Q: The target is a DUF721 domain-containing protein from Balneolaceae: MRFDTPKSLSSVLEEFIEKFPQKRKLKQGMILSAFAEVVGERMASEVEDLHFEGTKLAIKVKHPSWRAEIHANRFSIAKRLNSKVKGDVVSDIIVRS

The starting binder is a nanobody: QVQLQESGGGLVQPGGSLRLSCAASGRTFSIIFMSWFRQAPGKEREFVATAFWPDNETFYADSVQGRFTVSRDNAKNTVYLQMNSLKPEDTAVYYCAILILDSSGEFAIYWGQGTQVTVSS

Folding the sequences together gives this model.
């Protein structure tokens, strides 16, 4: 009857993702949409553009101090993003001006 | 909490065309993609086409590539499926699916009720 309890990526969503032909592209889209939730609104509000270049996430930030902050934490940020989608989707973060 | 409304199905002769639409409504959410699936009698539901919201990319199953075109209207949270050169093998119930990120930060998938497409002489 009702045996499946939702998790961070529910079994229903995982079954859908398994049938989806471009899983990496799907998970990249999930990461782009969830970025602000993962890094927090303060950091997210400083980002002017966010897109994938292959497996690398390019983050455009105008303020040099925020670019330095994001760069310094890039591995932690990548880990949190990948954890959100349960995959090794982001291989690196590139901070641009 | 998200409702999907498909429309545009019907009966058409081989070689004909149909245009399906699917509109999403409900509480605040961020769309990741809207996709079309179909299920023919006695078969498993299969992927047809998708429109990604973040980067405007589209993807198609090999069986419909070149004949079907998916497009979207961001203002209306609506996806369309233009189906040309229809074949009897395209006969199925066509379902719209949406992947969202809700206001609680959780991913969720919703399915429409389906619209019948029948291609027959």
């Amino acid at each position: 009857m009702r045996f499946d309890t939702p998790k961070s990526l529910s079994s229903v969503l995982e079954e859908f993702i398994e049938k989806f032909p471009q899983k990496r592209k799907l998970k990249q889209g999930m990461i782009l949409s969830a970025f602000a939730e993962v890094v927090g609104e303060r950091m997210a509000s400083e980002v002017e553009d966010l897109h994938f270049e292959g497996t690398k996430l390019a983050i455009k930030v105008k303020h040099p101090s925020w670019r330095a902050e994001i760069h310094a934490n890039r591995f932690s940020i990548a880990k949190r993003l990948n954890s959100k989608v349960k995959g090794d989707v982001v291989s690196d973060i590139i901070v641009r001006s | 909490q998200v409702q999907l409304q498909e429309s545009g199905g019907g009966l058409v002769q081989p070689g004909g065309s149909l245009r399906l639409s699917c509109a999403a409504s409900g509480r605040t959410f961020s769309i990741i993609f809207m996709s079309w699936f179909r299920q023919a009698p006695g078969k498993e539901r299969e992927f047809v086409a998708t429109a990604f919201w973040p980067d405007n990319e589209t993807f198609y199953a090999d069986s419909v590539q070149g004949r079907f075109t998916v497009s979207r209207d961001n203002a209306k949270n609506t996806v369309y499926l233009q189906m040309n050169s229809l074949k009897p093998e395209d006969t199925a119930v066509y379902y719209c699916a949406i992947l969202i990120l809700d206001s609680s930060g959780e991913f969720a998938i919703y399915w429409g009720q389906g619209t019948q497409v029948t291609v027959s002489s």

Where do they meet?

A: Mostly along target helices. Binder CDR and framework residues cover a hydrophobic patch around target Leu13, Phe16, Phe20, Leu26 and Met30, with polar contacts to target Lys25 and Lys84. Numbering is sequential along each chain, not an antibody scheme. All structures and binding changes here come from a model's assessment of each variant, not from measurement.

Q: What does D55S/L99Y do? Asp55 forms a salt bridge with target Lys25, and Leu99 touches target Leu13 and Met30.

A: The design is predicted to bind worse, so the start remains the parent. Tyr99 keeps leucine's partners, while Ser55 has no stable contact. Either the lost salt bridge or the bulkier ring could be responsible.

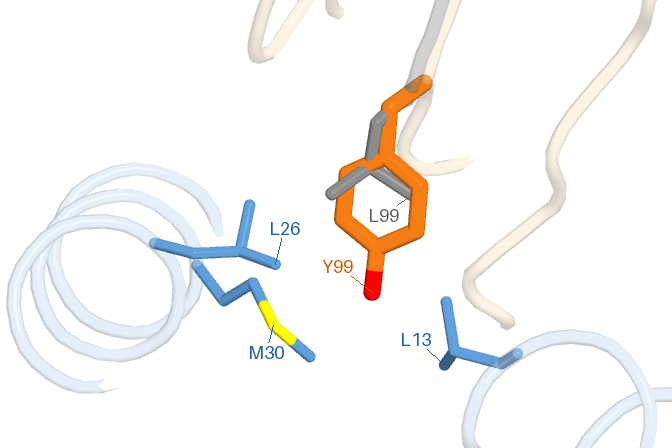
L99Y is shown with the old side chain gray, the new one orange, and target Leu13, Leu26 and Met30 blue. Throughout, dashed lines are the polar contacts of just the one model drawn; some don't hold up in repeat predictions, and the text doesn't count them.

Q: And I32Q? Ile32, in CDR1, lies against target Gly29, Met30 and Ser33.

A: Predicted binding is far worse. Glutamine hydrogen-bonds to target Ser33 and the Gly29 backbone, but the nanobody sits differently. Those bonds apparently cannot replace nonpolar packing.

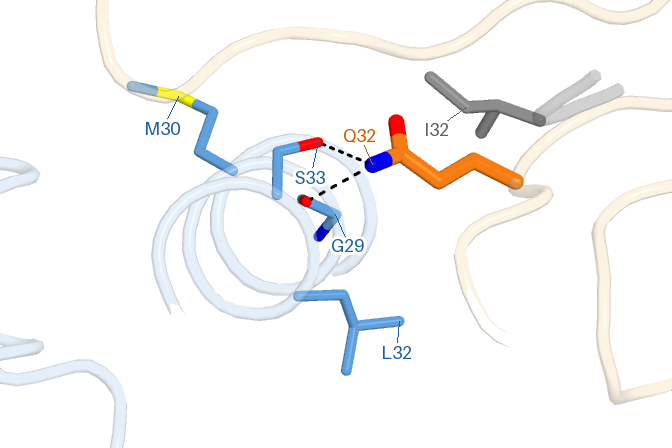
I32Q appears beside target Gly29, Met30, Leu32 and Ser33.

Q: What about I32F, at the same spot?

A: It is predicted to bind about as well, and Ile32 stays. The ring keeps isoleucine's partners and adds target Leu26, suggesting room for a larger hydrophobic group.

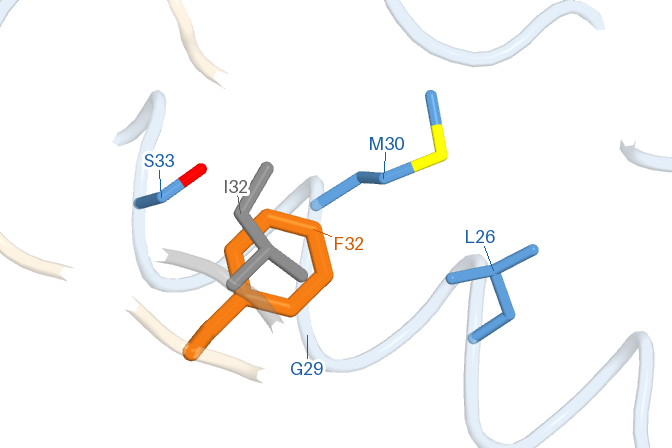
I32F is drawn with target Leu26, Gly29, Met30 and Ser33.

Q: In CDR3, Ile109 touches target Val12 and Phe16. How does I109P fare?

A: This design is predicted to bind better and becomes the parent. Pro109 meets target Leu13 and Phe16. Binder Ser35 and Phe37 take over from Thr50 and Phe52 against target Phe20. Proline's constrained backbone may help the loop settle.

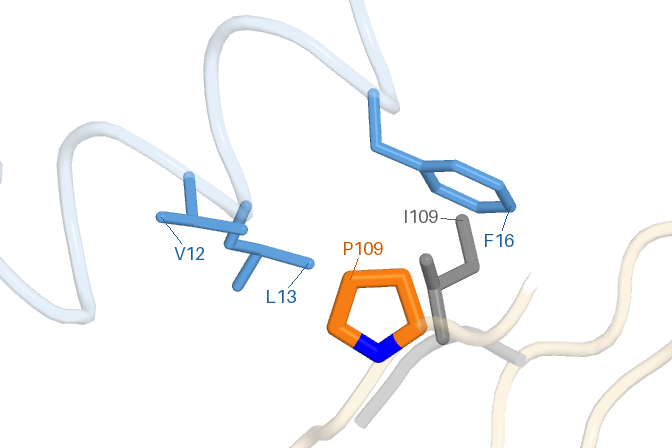
I109P is shown with target Val12, Leu13 and Phe16.

Q: And F52M, in CDR2, where Phe52 rests on target Lys25 and Leu26?

A: Predicted binding improves, and the replacement is kept. Met52 retains only target Leu26, while binder Leu99 gains target Leu13. A flexible chain may fit here more easily than a rigid ring.

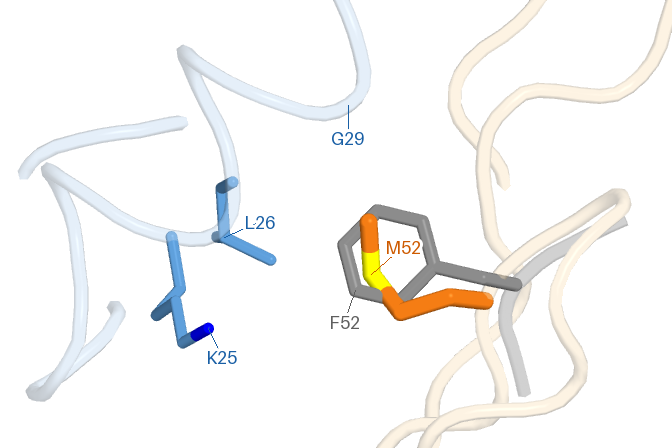
F52M appears with target Lys25, Leu26 and Gly29.

Q: What of P54V/E106Y? In this parent Pro54 has no lasting contact, and Glu106 touches target Leu9.

A: The pair is predicted to bind better, so both carry forward. Val54 reaches target Gly29 and Leu32, whereas Tyr106 only grazes target Leu9. Valine's added packing is a plausible cause, but neither replacement is tested alone.

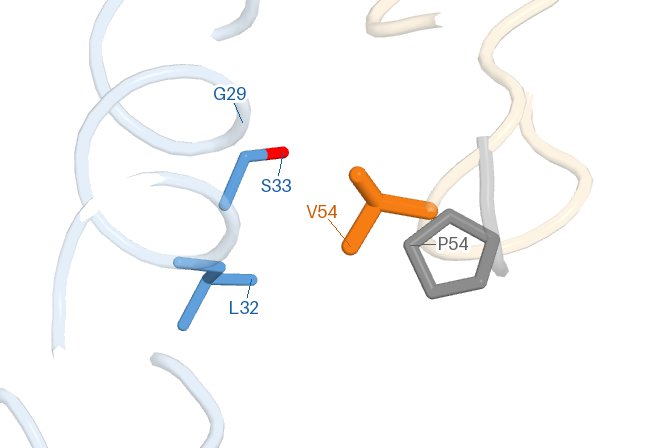
P54V is drawn beside target Gly29, Leu32 and Ser33.

Q: Leu99 now contacts target Phe16 and Met30. What does L99Y do alone?

A: It is predicted to bind far worse. Tyrosine touches target Leu13, Ile17 and Met30 and hydrogen-bonds to Glu14, but the nanobody shifts, and binder Phe33 and Ser35 lose target Phe20. The ring is probably too large for this central spot.

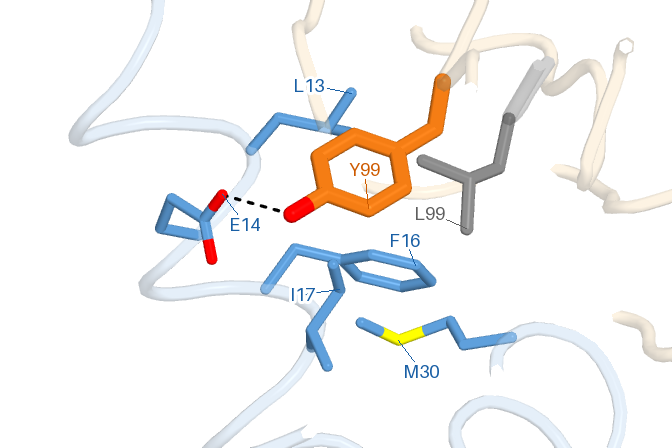
L99Y is shown among target Leu13, Glu14, Phe16, Ile17 and Met30.

Q: And F33G? Phe33, in CDR1, sits against target Phe16, Phe20 and Leu26.

A: Predicted binding is essentially unchanged, and the parent stands. Gly33 makes no consistent contact, but binder Leu99 picks up target Leu26, and CDR2 gains target Leu32 and Ser33, which may compensate.

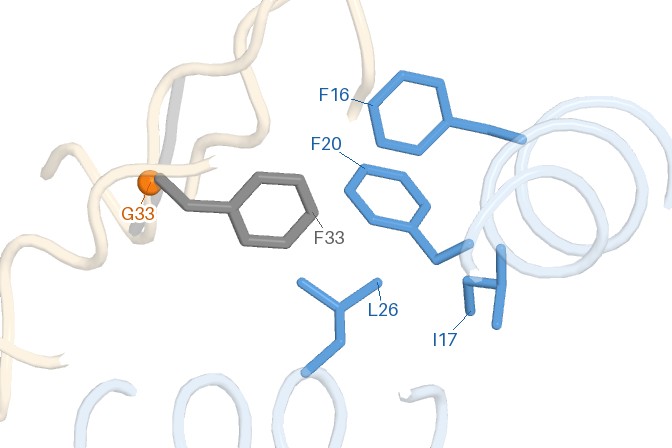
F33G appears with target Phe16, Ile17, Phe20 and Leu26.

Q: How about F33D, replacing that same ring?

A: Far worse binding is predicted. Aspartate just brushes target Leu26, and binder Ser35 and Phe37 lose target Phe20. Since glycine is tolerated, the likely cost is burying a charge in a hydrophobic patch, rather than losing the ring.

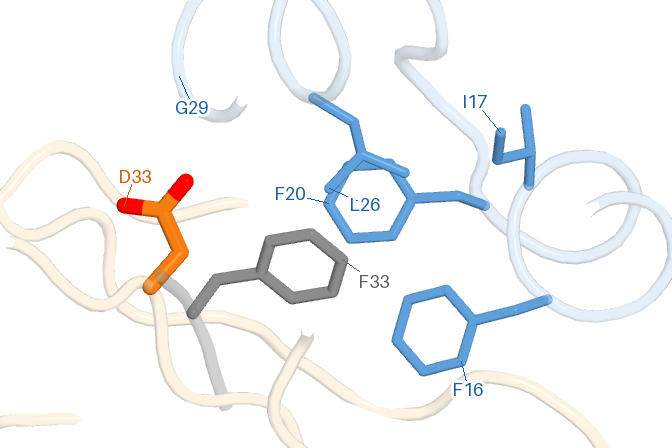
F33D is drawn with target Phe16, Ile17, Phe20, Leu26 and Gly29.

Q: In CDR3, Ala97 touches target Phe16, and Gly105 makes a backbone hydrogen bond to target Lys84. What happens with A97M/G105Y?

A: The design is predicted to bind much worse. Both contacts persist and Tyr105 adds target Glu37, but binder Phe33 loses target Phe16. Crowding by methionine or loss of glycine's flexibility could explain it.

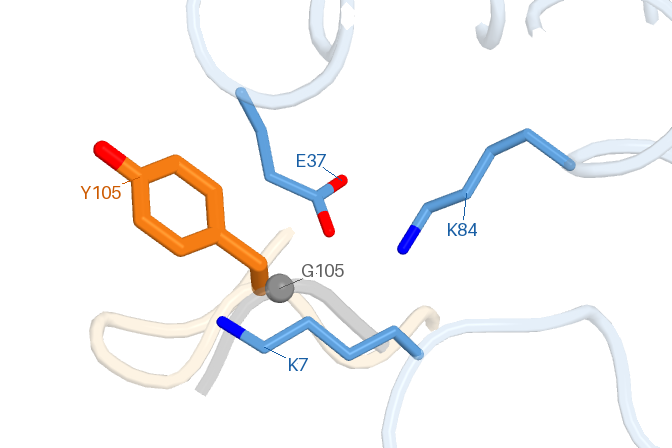
G105Y is shown with target Lys7, Glu37 and Lys84.

Q: And Y106S, where the tyrosine skims target Leu9?

A: The prediction hardly moves, so Tyr106 stays. Serine has no regular partner. The ring seems dispensable, suggesting the earlier gain comes from Val54 or from removing Glu106.

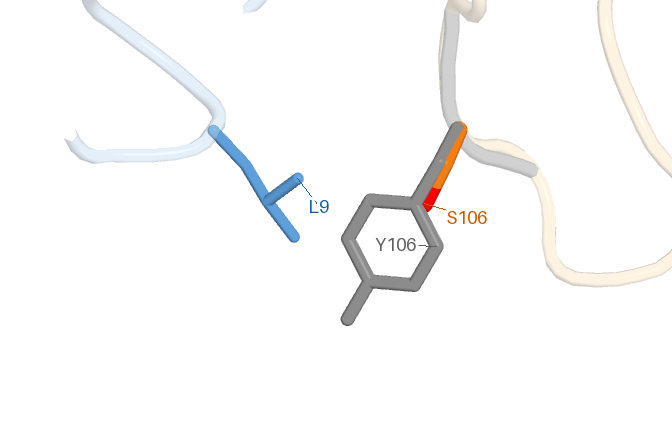
Y106S appears beside target Leu9.

Q: What about F59L/Y106L? Phe59, in CDR2, lies on target Gln22 and Lys25, with Tyr106 again near target Leu9.

A: It is predicted to bind much like the parent, which is retained. Leu59 keeps only target Gln22, and Leu106 settles against target Leu9. Both positions may be tolerant, or their effects may cancel.

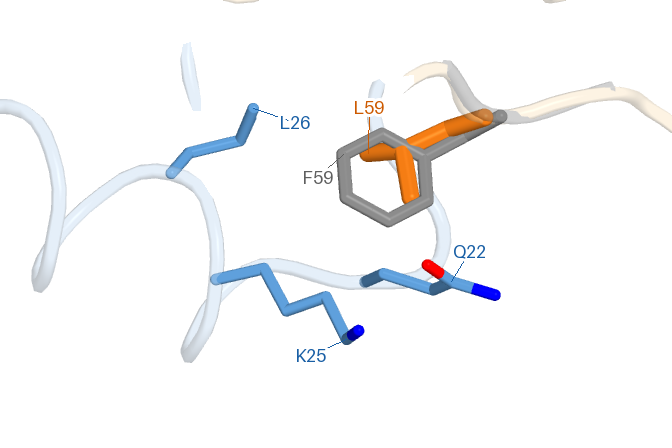
F59L is drawn with target Gln22, Lys25 and Leu26.

Q: How does F33W/T50F do? Phe33 contacts target Phe16, Phe20 and Leu26, and Thr50 scarcely reaches the latter two.

A: Predicted binding falls sharply. Phe50 engages target Phe20 and Leu26, while Trp33 keeps target Phe16 and Leu26, and binder Leu99 loses target Phe16. Enlarging two neighbours may overfill the space, though either could be responsible alone.

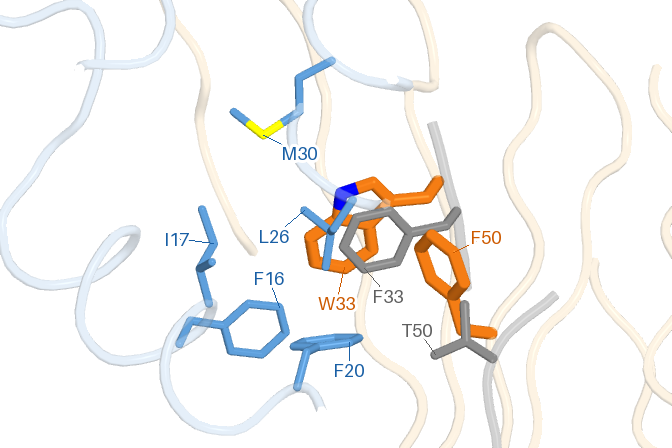
F33W/T50F is shown among target Phe16, Ile17, Phe20, Leu26 and Met30.

Q: And F33V/L99I, changing that same ring along with the leucine on target Phe16 and Met30?

A: This pair is predicted to bind far worse. Val33 keeps the ring's partners, while Ile99 trades target Met30 for Leu13 and Leu26. Both new side chains branch next to the backbone, which may distort the fit, but their effects cannot be separated.

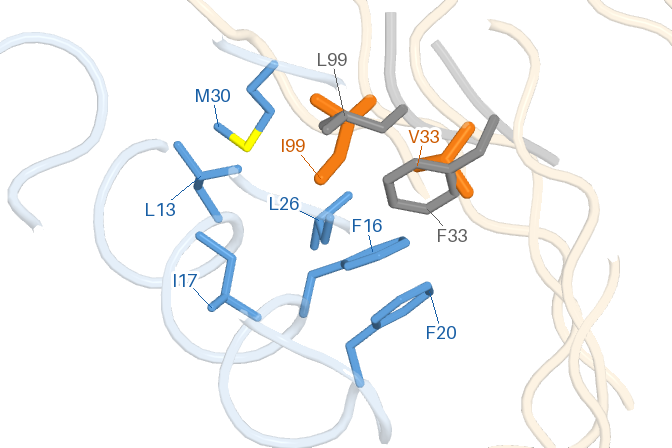
F33V/L99I appears with target Leu13, Phe16, Ile17, Phe20, Leu26 and Met30.

Q: What does L99N do in that leucine's place?

A: Binding is predicted to be much worse. Asparagine only grazes target Leu13, Ile17 and Met30, and the nanobody shifts. It is close to leucine in size, so its polarity is the likely problem.

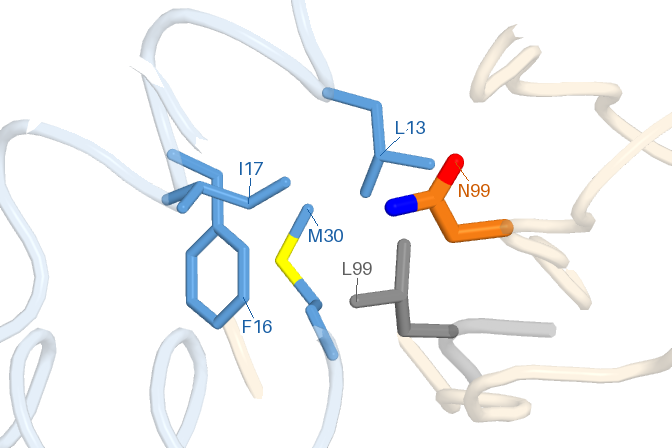
L99N is drawn with target Leu13, Phe16, Ile17 and Met30.

Q: And I32K/L99I? Ile32 touches target Gly29, Met30 and Ser33, and Leu99 target Phe16 and Met30.

A: The design is predicted to bind far worse. Lys32 swaps target Met30 for Leu32. Ile99 adds target Leu13 and Leu26, but binder Phe33, Ser35 and Phe37 lose target Phe20. Lysine's charge, isoleucine's shape or both may be to blame.

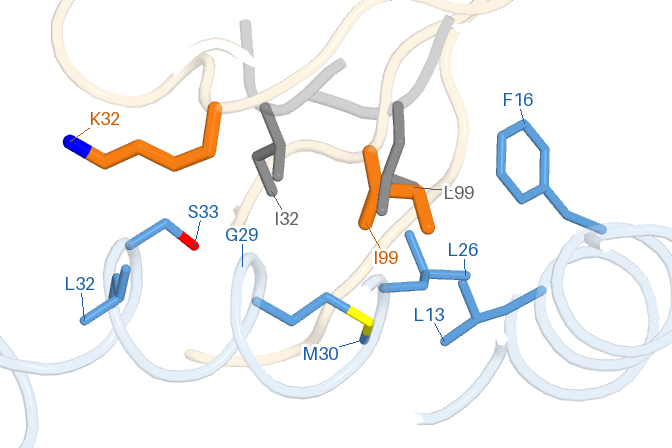
I32K/L99I is shown with target Leu13, Phe16, Leu26, Gly29, Met30, Leu32 and Ser33.

Q: Which design is best overall?

A: The one carrying F52M/P54V/E106Y/I109P, predicted to bind far better than the start, with a confidently modelled interface: QVQLQESGGGLVQPGGSLRLSCAASGRTFSIIFMSWFRQAPGKEREFVATAMWVDNETFYADSVQGRFTVSRDNAKNTVYLQMNSLKPEDTAVYYCAILILDSSGYFAPYWGQGTQVTVSS

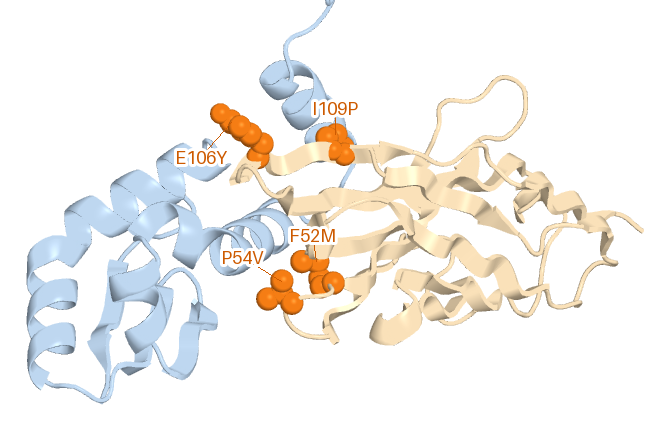
The whole complex shows the target in pale blue and the binder in pale orange, with side chains that differ from the start as orange spheres.

Q: What does this target want from a binder?

A: The predictions favor closely fitted nonpolar packing over target Phe16, Phe20, Leu26 and Met30. On the binder, that means leucine at 99, a hydrophobic side chain at 32, methionine at 52, proline at 109 and possibly valine at 54. Binder Phe37, Phe47, Phe107 and Trp111 add aromatic packing, and Glu57 pairs with target Lys25, though none of these is varied. Binder position 106 is permissive, and 33 accepts phenylalanine or glycine.

The predictions disfavor polar side chains at 32 or 99, tyrosine at 99 and negative charge at 33, even where new hydrogen bonds form. On the weaker evidence of paired replacements, they also disfavor isoleucine at 99 and added bulk at 33 with 50, or at 97 with 105.